Minibinder design against a Streptomyces DUF4279 protein

The target is a DUF4279 domain-containing protein from Streptomyces, possibly one domain of a longer chain.

Target sequence: MLSESDEGLAMESDASMQAPQDWVLTDVALIIKSPGLDSTMLTRCLGITPTLVVEPGTDPRDPAGEWRFQCDERTTRDFRQQLDIVLSSVEPKQGELQRLSSGGYDVHLRVYGFTHDEAFIGFSHEEWERISGLGVSLELAPNTNAR

Starting minibinder, 72 residues: MANYRYIISFTDDGIELIVKNDNGELVKVSDLPLKDLSGKDVEIHFKIYKDKVELKIIVDGEVVDTITEKKI

In silico complex, binder last:
Amino acid sequence: MLSESDEGLAMESDASMQAPQDWVLTDVALIIKSPGLDSTMLTRCLGITPTLVVEPGTDPRDPAGEWRFQCDERTTRDFRQQLDIVLSSVEPKQGELQRLSSGGYDVHLRVYGFTHDEAFIGFSHEEWERISGLGVSLELAPNTNAR
Amino acid sequence: MANYRYIISFTDDGIELIVKNDNGELVKVSDLPLKDLSGKDVEIHFKIYKDKVELKIIVDGEVVDTITEKKI
Repeated sequence: MLSESDEGLAMESDASMQAPQDWVLTDVALIIKSPGLDSTMLTRCLGITPTLVVEPGTDPRDPAGEWRFQCDERTTRDFRQQLDIVLSSVEPKQGELQRLSSGGYDVHLRVYGFTHDEAFIGFSHEEWERISGLGVSLELAPNTNAR
Repeated sequence: MANYRYIISFTDDGIELIVKNDNGELVKVSDLPLKDLSGKDVEIHFKIYKDKVELKIIVDGEVVDTITEKKI
């Protein structure tokens, strides 16, 4: 009975529901870092094959290991789709991510892309609810053409 | 020629913005206390200018605060 008028309920918000963004060559990644990172344990615990693993101690300036699950232009150039793919993959394990974060792991979602001097990225209510619901921080990593 | 990183945490008390330089060093921490956001629509808009960044917090369609940080 209440399902036939879904178009009428979203009357003025169609354009405002599209959070604009002008970053290019974006990627979205879930990143887990720890000085004692055990990537085999993380892969098993999350059931996700990482796209990158950096063993602890590989970089003397940043000795923490890194476990990363990333979506980039090889899958889609659409930032919103990259975000949806990563979130959809990791959301079933949000309880595990929250436990890792409480246990001292650095768990964050990273958004990377190339920007000009002036650039914009926005997150809709739905996107922000999904990100905050993971219990992780959001890292914005623009690569600017600063000189 | 620094590329800064901007780390946004959404806590019970509000929003924390941490800015780090390309060496990973902490440059700035800003907190935006936002009263109880339960049941409200929250949007985040992040805009980069030549010499600063703005983080706008939008609650139920209204901008309720703006965090501005210089890029130096």

The target's site includes strands at A119 to F123 and S137 to N143, helical residues H125, W128 and S132, and loop residues such as W23 and T115. Binder strands 1 and 4 pair with those target strands through backbone hydrogen bonds. All structures here, and all gains, losses and ties, are computed rather than measured. Each candidate carries mutations to the parent, the best binder so far.

The first candidate combines I8V and F46D. Binder I8, in strand 1, rests against target W128, L138 and L140, while F46, in strand 4, meets target W23, I121 and L140. The complex is predicted to form less readily. The pose changes, with V8 and D46 bonding to different stretches of target backbone. Shrinking one hydrophobic side chain and charging another probably leaves the nonpolar surface poorly covered.

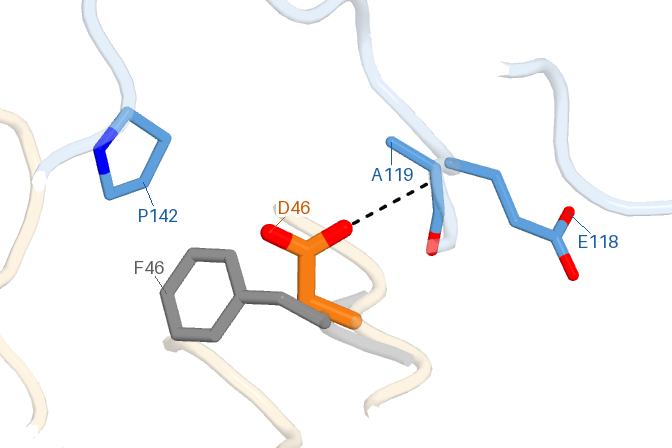
F46D near target E118, A119 and P142, with the old binder laid onto the new pose, the old side chain gray, the new one orange and target residues blue. Each close-up shows one of several predicted models, with close polar atoms joined by dashes; the discussion ignores those that don't recur across predictions.

Next come I8T and F10T, in strand 1. Both old residues touch target W128, and F10 also reaches S132. The computed verdict is a large impairment. The binder shifts, T8 only grazes W128, and T10 has no stable contact. Two small polar side chains seem insufficient to cover the tryptophan.

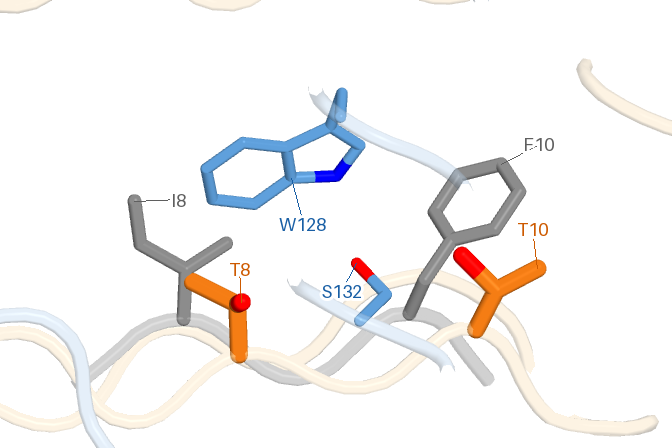
I8T and F10T near target W128 and S132, with the old binder laid onto the new pose.

Y6V, F10Y and I44E alter both pairing strands. Binder Y6 bonds to the target L140 backbone and touches P142, F10 meets W128 and S132, and I44 lies against target F123 and W128. The set is predicted to be strongly detrimental. No reliable placement emerges. A charge between aromatic rings at position 44 is a plausible cause, though it is not tested alone.

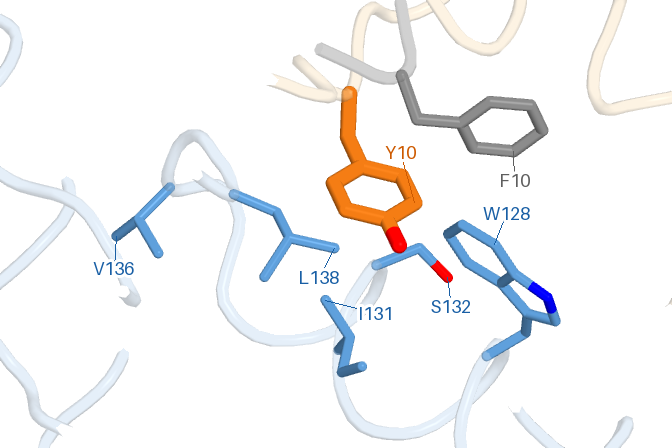
F10Y with target W128, I131, S132, V136 and L138.

E43T and F46L both lie in strand 4, where E43 touches target S124 and H125, and F46 touches W23, I121 and L140. This variant loses predicted affinity. T43 only brushes the target, while L46 keeps the I121 backbone bond and L140 contact but misses W23. Either reduction in contact could contribute.

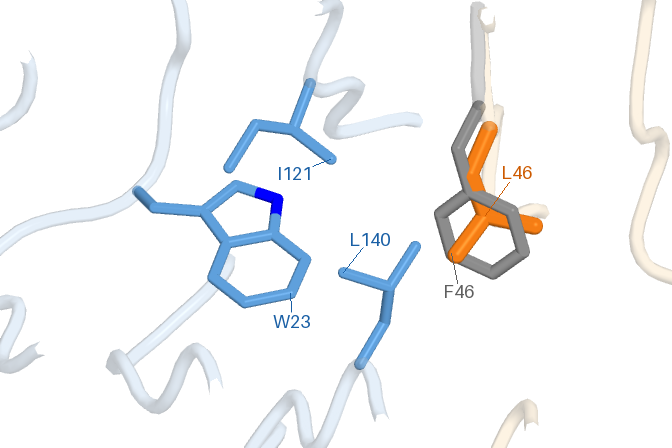
F46L with target W23, I121 and L140.

Another candidate carries R5K, I8L and K40L. Binder R5 forms a salt bridge with target E139, I8 sits among W128, L138 and L140, and loop residue K40 skims target H125 and E129. In the model, the combination seems to hurt binding severely. The pose is too uncertain for contacts to explain why. Leucine branches differently from isoleucine, so even this mild swap may spoil the fit.

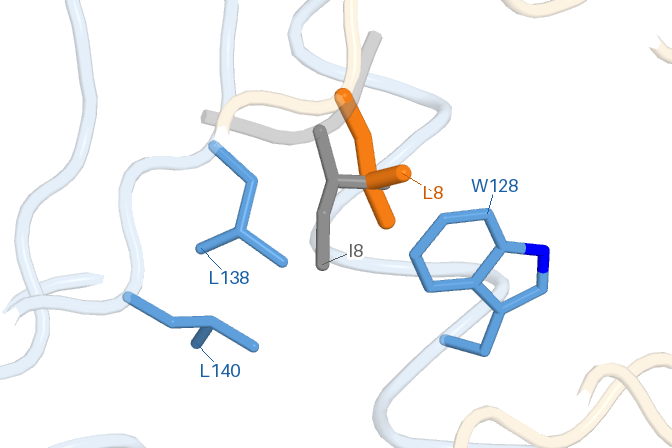
I8L with target W128, L138 and L140.

S9Q, V42G and E43R replace a serine that grazes target S137, a valine that touches W128 and bonds to H125 through its backbone, and a glutamate against S124 and H125. Of the two designs, the parent is the better predicted binder by far. The candidate has no dependable pose. Glycine removes a nonpolar contact and may loosen the start of strand 4.

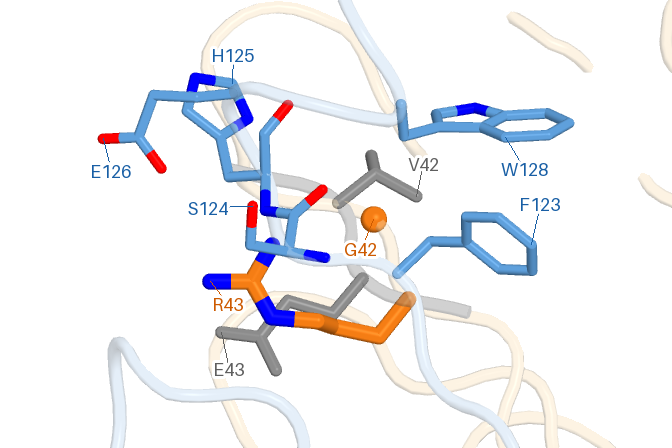
E43R and V42G near target F123, S124, H125 and W128, with the variant laid onto the earlier pose.

E43Y comes with K47R, further along strand 4, where the lysine lies on target F120. With E43 and its S124 and H125 contacts also replaced, the complex is expected to form less readily. Y43 keeps only S124, and binder V42 loses W128. R47 retains F120 and bonds to the target E118 backbone, so the tyrosine may be the more disruptive change.

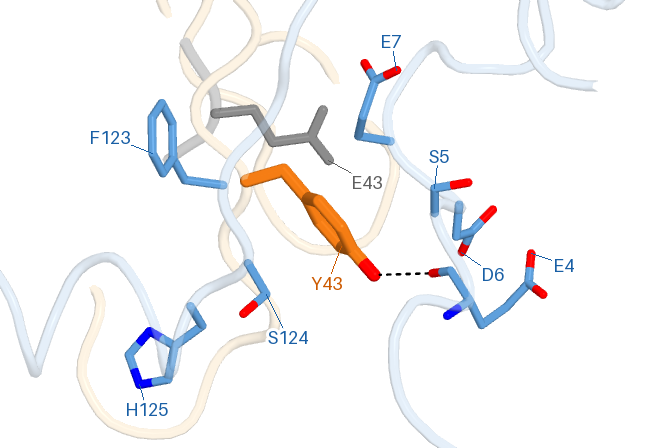
E43Y with target F123, S124, H125 and nearby N-terminal residues.

I8D, E43N and K71E change the isoleucine beside target W128, L138 and L140, the glutamate beside S124 and H125, and a loop lysine that brushes target T144. The predicted result is a large impairment. D8 hydrogen-bonds to target S137, N43 meets G122, and E71 has no lasting contact. The pose shifts and binder Y6 loses its backbone bond to L140. The new polar bond probably cannot replace the hydrophobic contacts.

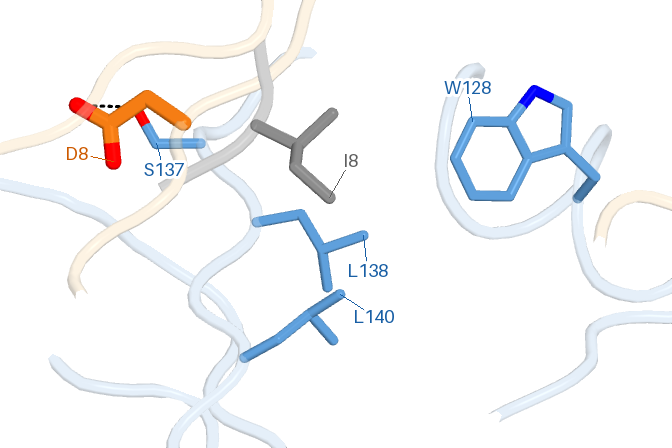
I8D with target W128, S137, L138 and L140.

K47R is next paired with Y49H. K47 lies on target F120, and loop residue Y49 lightly touches target D117 and E118. The pair is likely neutral for computed binding. R47 keeps F120 and H49 hydrogen-bonds to E118, a bond that may gain little in competition with water. The parent is retained.

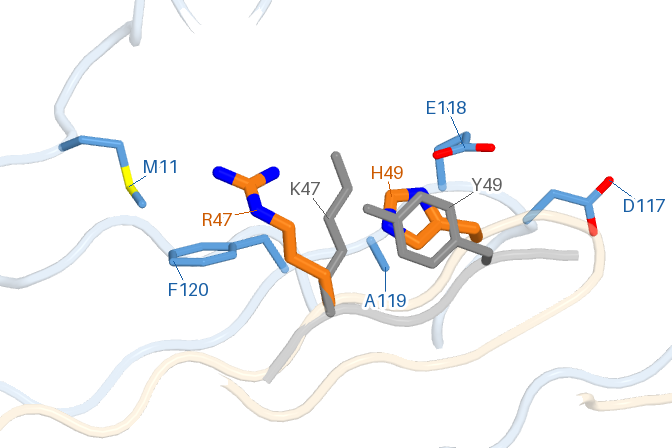
K47R and Y49H with target D117, E118, A119 and F120.

F10K and I48T replace the ring against target W128 and S132 and the strand 4 isoleucine against W23, T115, A119 and P142. The variant gains predicted affinity and becomes the parent. K10 touches S132. T48 keeps P142 and the backbone pairing with A119, adding a hydrogen bond to that backbone, and binder K47 gains a salt bridge to E118. Threonine may suit this spot by combining a strand-friendly shape with a hydroxyl, but its share cannot be separated from lysine's.

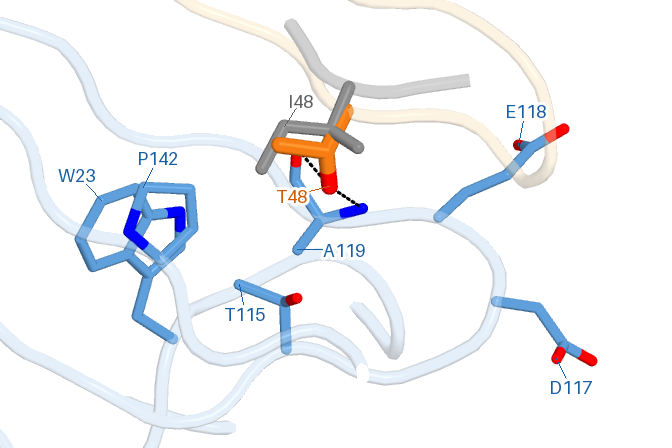
I48T with target W23, T115, D117, E118, A119 and P142.

A2G and R5W change a loop alanine that skims target T144 and N145 and the arginine paired with E139. They seem to hurt modelled binding. G2 grazes T144, and W5 only brushes E139, L140 and A141. The indole apparently finds no snug site to replace the arginine's contact.

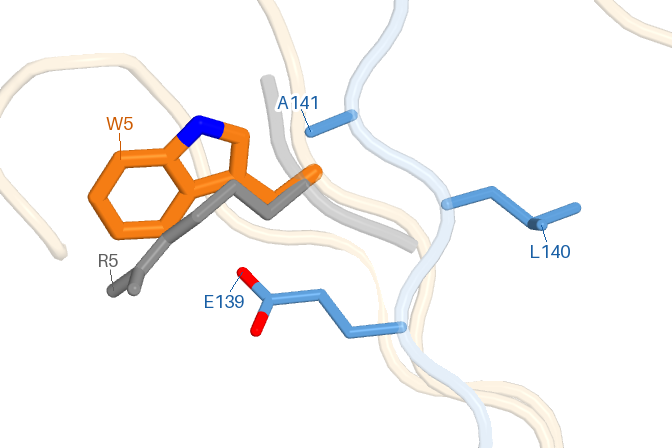
R5W with target E139, L140 and A141.

R5E, H45E and F46L alter the arginine at target E139, the histidine on F120, and the phenylalanine against W23, I121 and L140. The variant is the better predicted binder, and all three mutations carry forward. E45 stays on F120, L46 touches L140 and P142, and binder V42 gains a backbone pairing with H125. The strands may seat better overall. E5 lies near the like-charged E139, so charge pairing does not explain the gain. Since F46L also appeared in a losing candidate, it earns no individual credit.

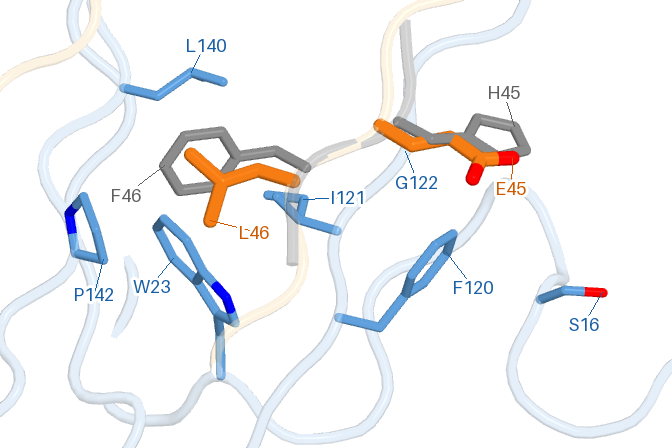
F46L and H45E with target W23, F120, I121, G122, L140 and P142.

A2S and I7V involve a light contact with target T144 and a strand 1 contact with E139. The complex is predicted to form about as readily, and the parent stays. Both contacts persist, suggesting that isoleucine's extra carbon contributes little here.

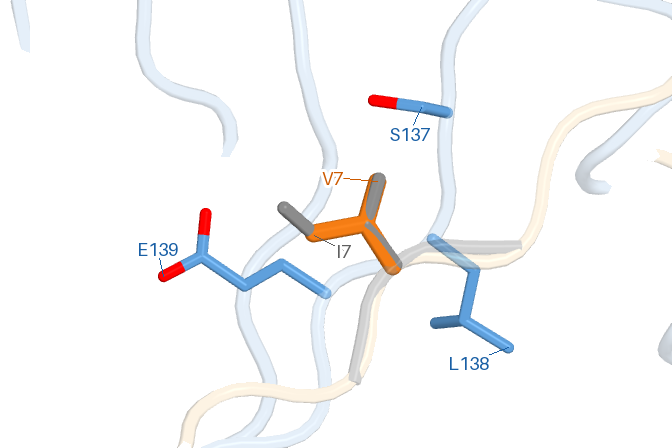
I7V with target S137, L138 and E139.

L32I changes a strand 3 residue with no regular target contact, and E43D shortens the side chain on target S124. The computed verdict is essentially no change, so neither is kept. I32 remains off the interface and D43 still touches S124. Preserving the acidic group may be why this swap is tolerated.

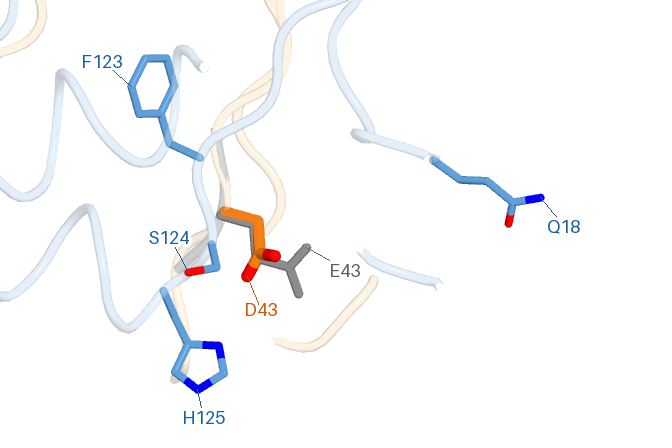
E43D with target Q18, F123, S124 and H125.

V42S, E43Y and I44M rework the start of strand 4, where V42 touches target W128, E43 touches S124, and I44 touches F123 and W128. The set is predicted to be highly detrimental. M44 keeps both aromatic contacts and Y43 also reaches target A19 and P20, but S42 loses W128. That loss, along with the removal of strand-favoring valine and isoleucine, probably outweighs the added contacts.

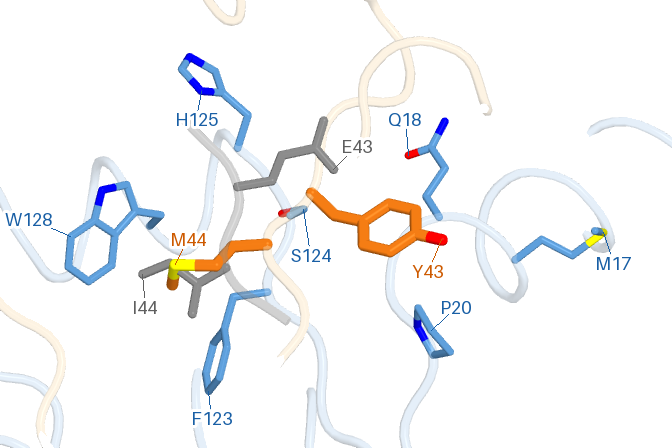
I44M and E43Y with target P20, F123, S124, H125 and W128.

I8F and E45L replace the residue among target W128, L138 and L140 and the glutamate on F120. The variant loses a great deal of predicted affinity. It cannot be placed with confidence. The ring may be too bulky at position 8, although E45L could also contribute.

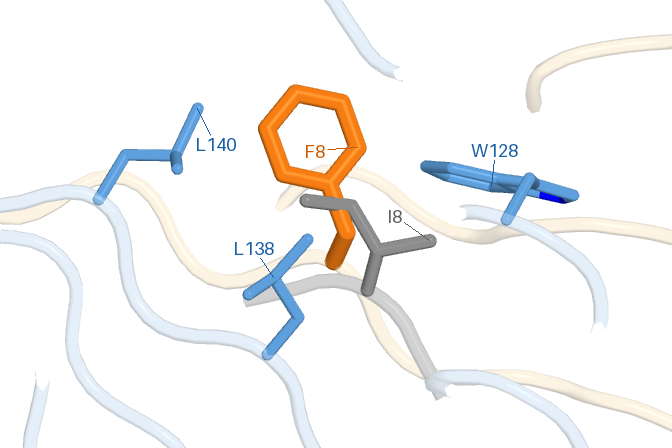
I8F with target W128, L138 and L140.

Y4S and K40L affect binder loops. Y4 skims target L140, A141 and P142, and K40 skims H125. The pair seems to hurt computed binding. Both new residues remain marginal to the interface, and the contacts do not explain the decline.

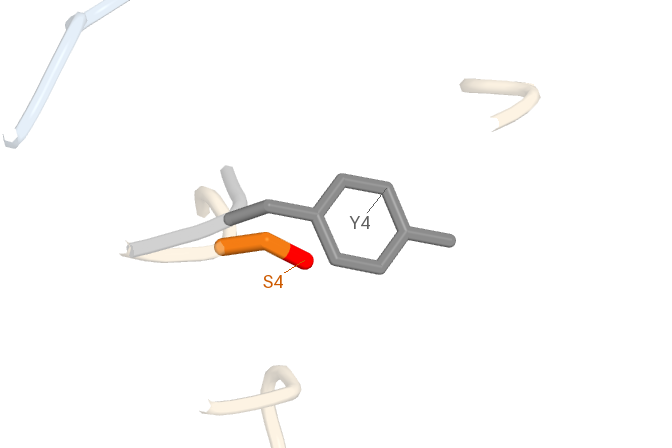
Y4S, with no target residue close enough to be drawn.

E5R, L46I and L55F change the glutamate beside target E139, the leucine on L140 and P142, and a strand 5 leucine that grazes L140. The parent is predicted to be much the better binder. R5 restores the salt bridge, I46 meets I121, F123 and L140, and F55 still only grazes L140. However, binder I44 loses F123 and V42 loses its backbone pairing with H125. Altered packing may unsettle strand 4.

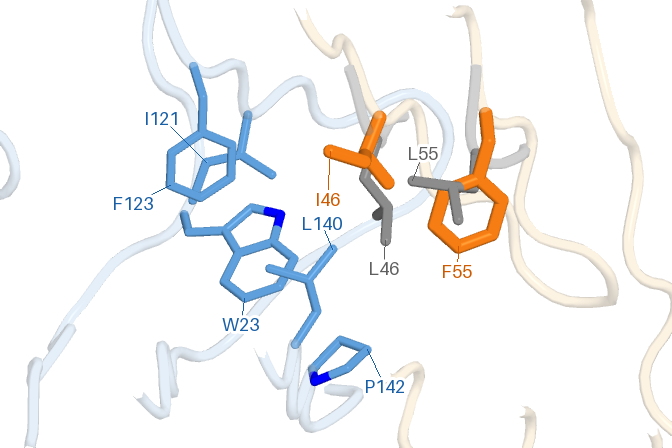
L46I and L55F with target W23, I121, F123, L140 and P142.

D41H, V42H and E43S replace consecutive residues touching target H125, W128 and S124, respectively. The complex is expected to form far less readily. Those side-chain contacts persist and H42 hydrogen-bonds to W128, but position 42 loses its backbone bonds to H125. Histidine may fit poorly where valine supported the strand pairing.

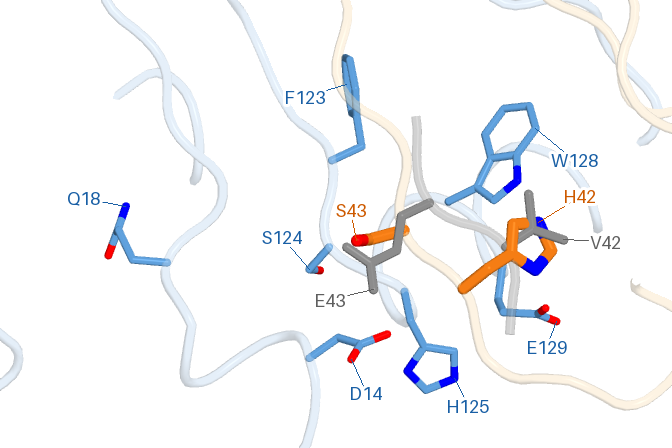
V42H and E43S with target F123, S124, H125, W128 and E129.

The best design carries R5E, F10K, H45E, F46L and I48T. Its modelled interface is confident, and it is predicted to bind far better than the start.

Final sequence: MANYEYIISKTDDGIELIVKNDNGELVKVSDLPLKDLSGKDVEIELKTYKDKVELKIIVDGEVVDTITEKKI

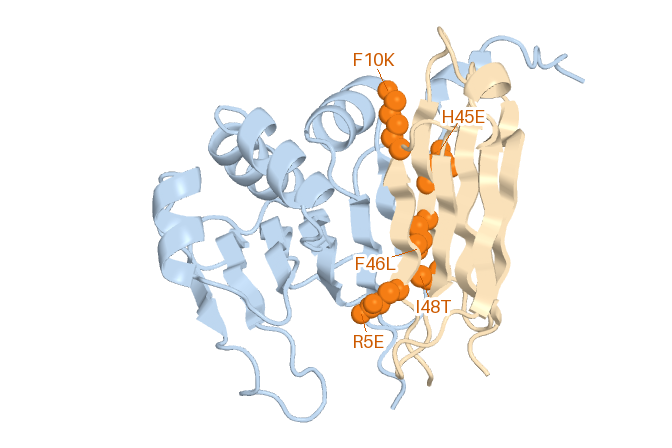
The final complex, with the target pale blue, the binder pale orange and side chains that differ from the start as orange spheres.

The predictions favor a binder that pairs with both target strands: binder Y6 and I8 with target L140 and L138, and binder V42, I44, L46 and T48 with target H125, F123, I121 and A119. They also favor branched hydrophobic side chains at binder 8, 42 and 44, covering target W128 and its neighbors. Every candidate that replaces I8, V42 or I44 fares worse, though always with other mutations present. Position 46 suits leucine or phenylalanine against target L140.

Around that core, the predictions favor an acidic residue at binder 43 and accept K10, E45 and T48, the last bonding to the target A119 backbone. Conservative swaps at 7 and 47 are tolerated, and a salt bridge from position 5 to target E139 appears dispensable. The changes to avoid are charges in the hydrophobic core, reshaping position 8, and trading backbone pairing for extra side-chain contacts.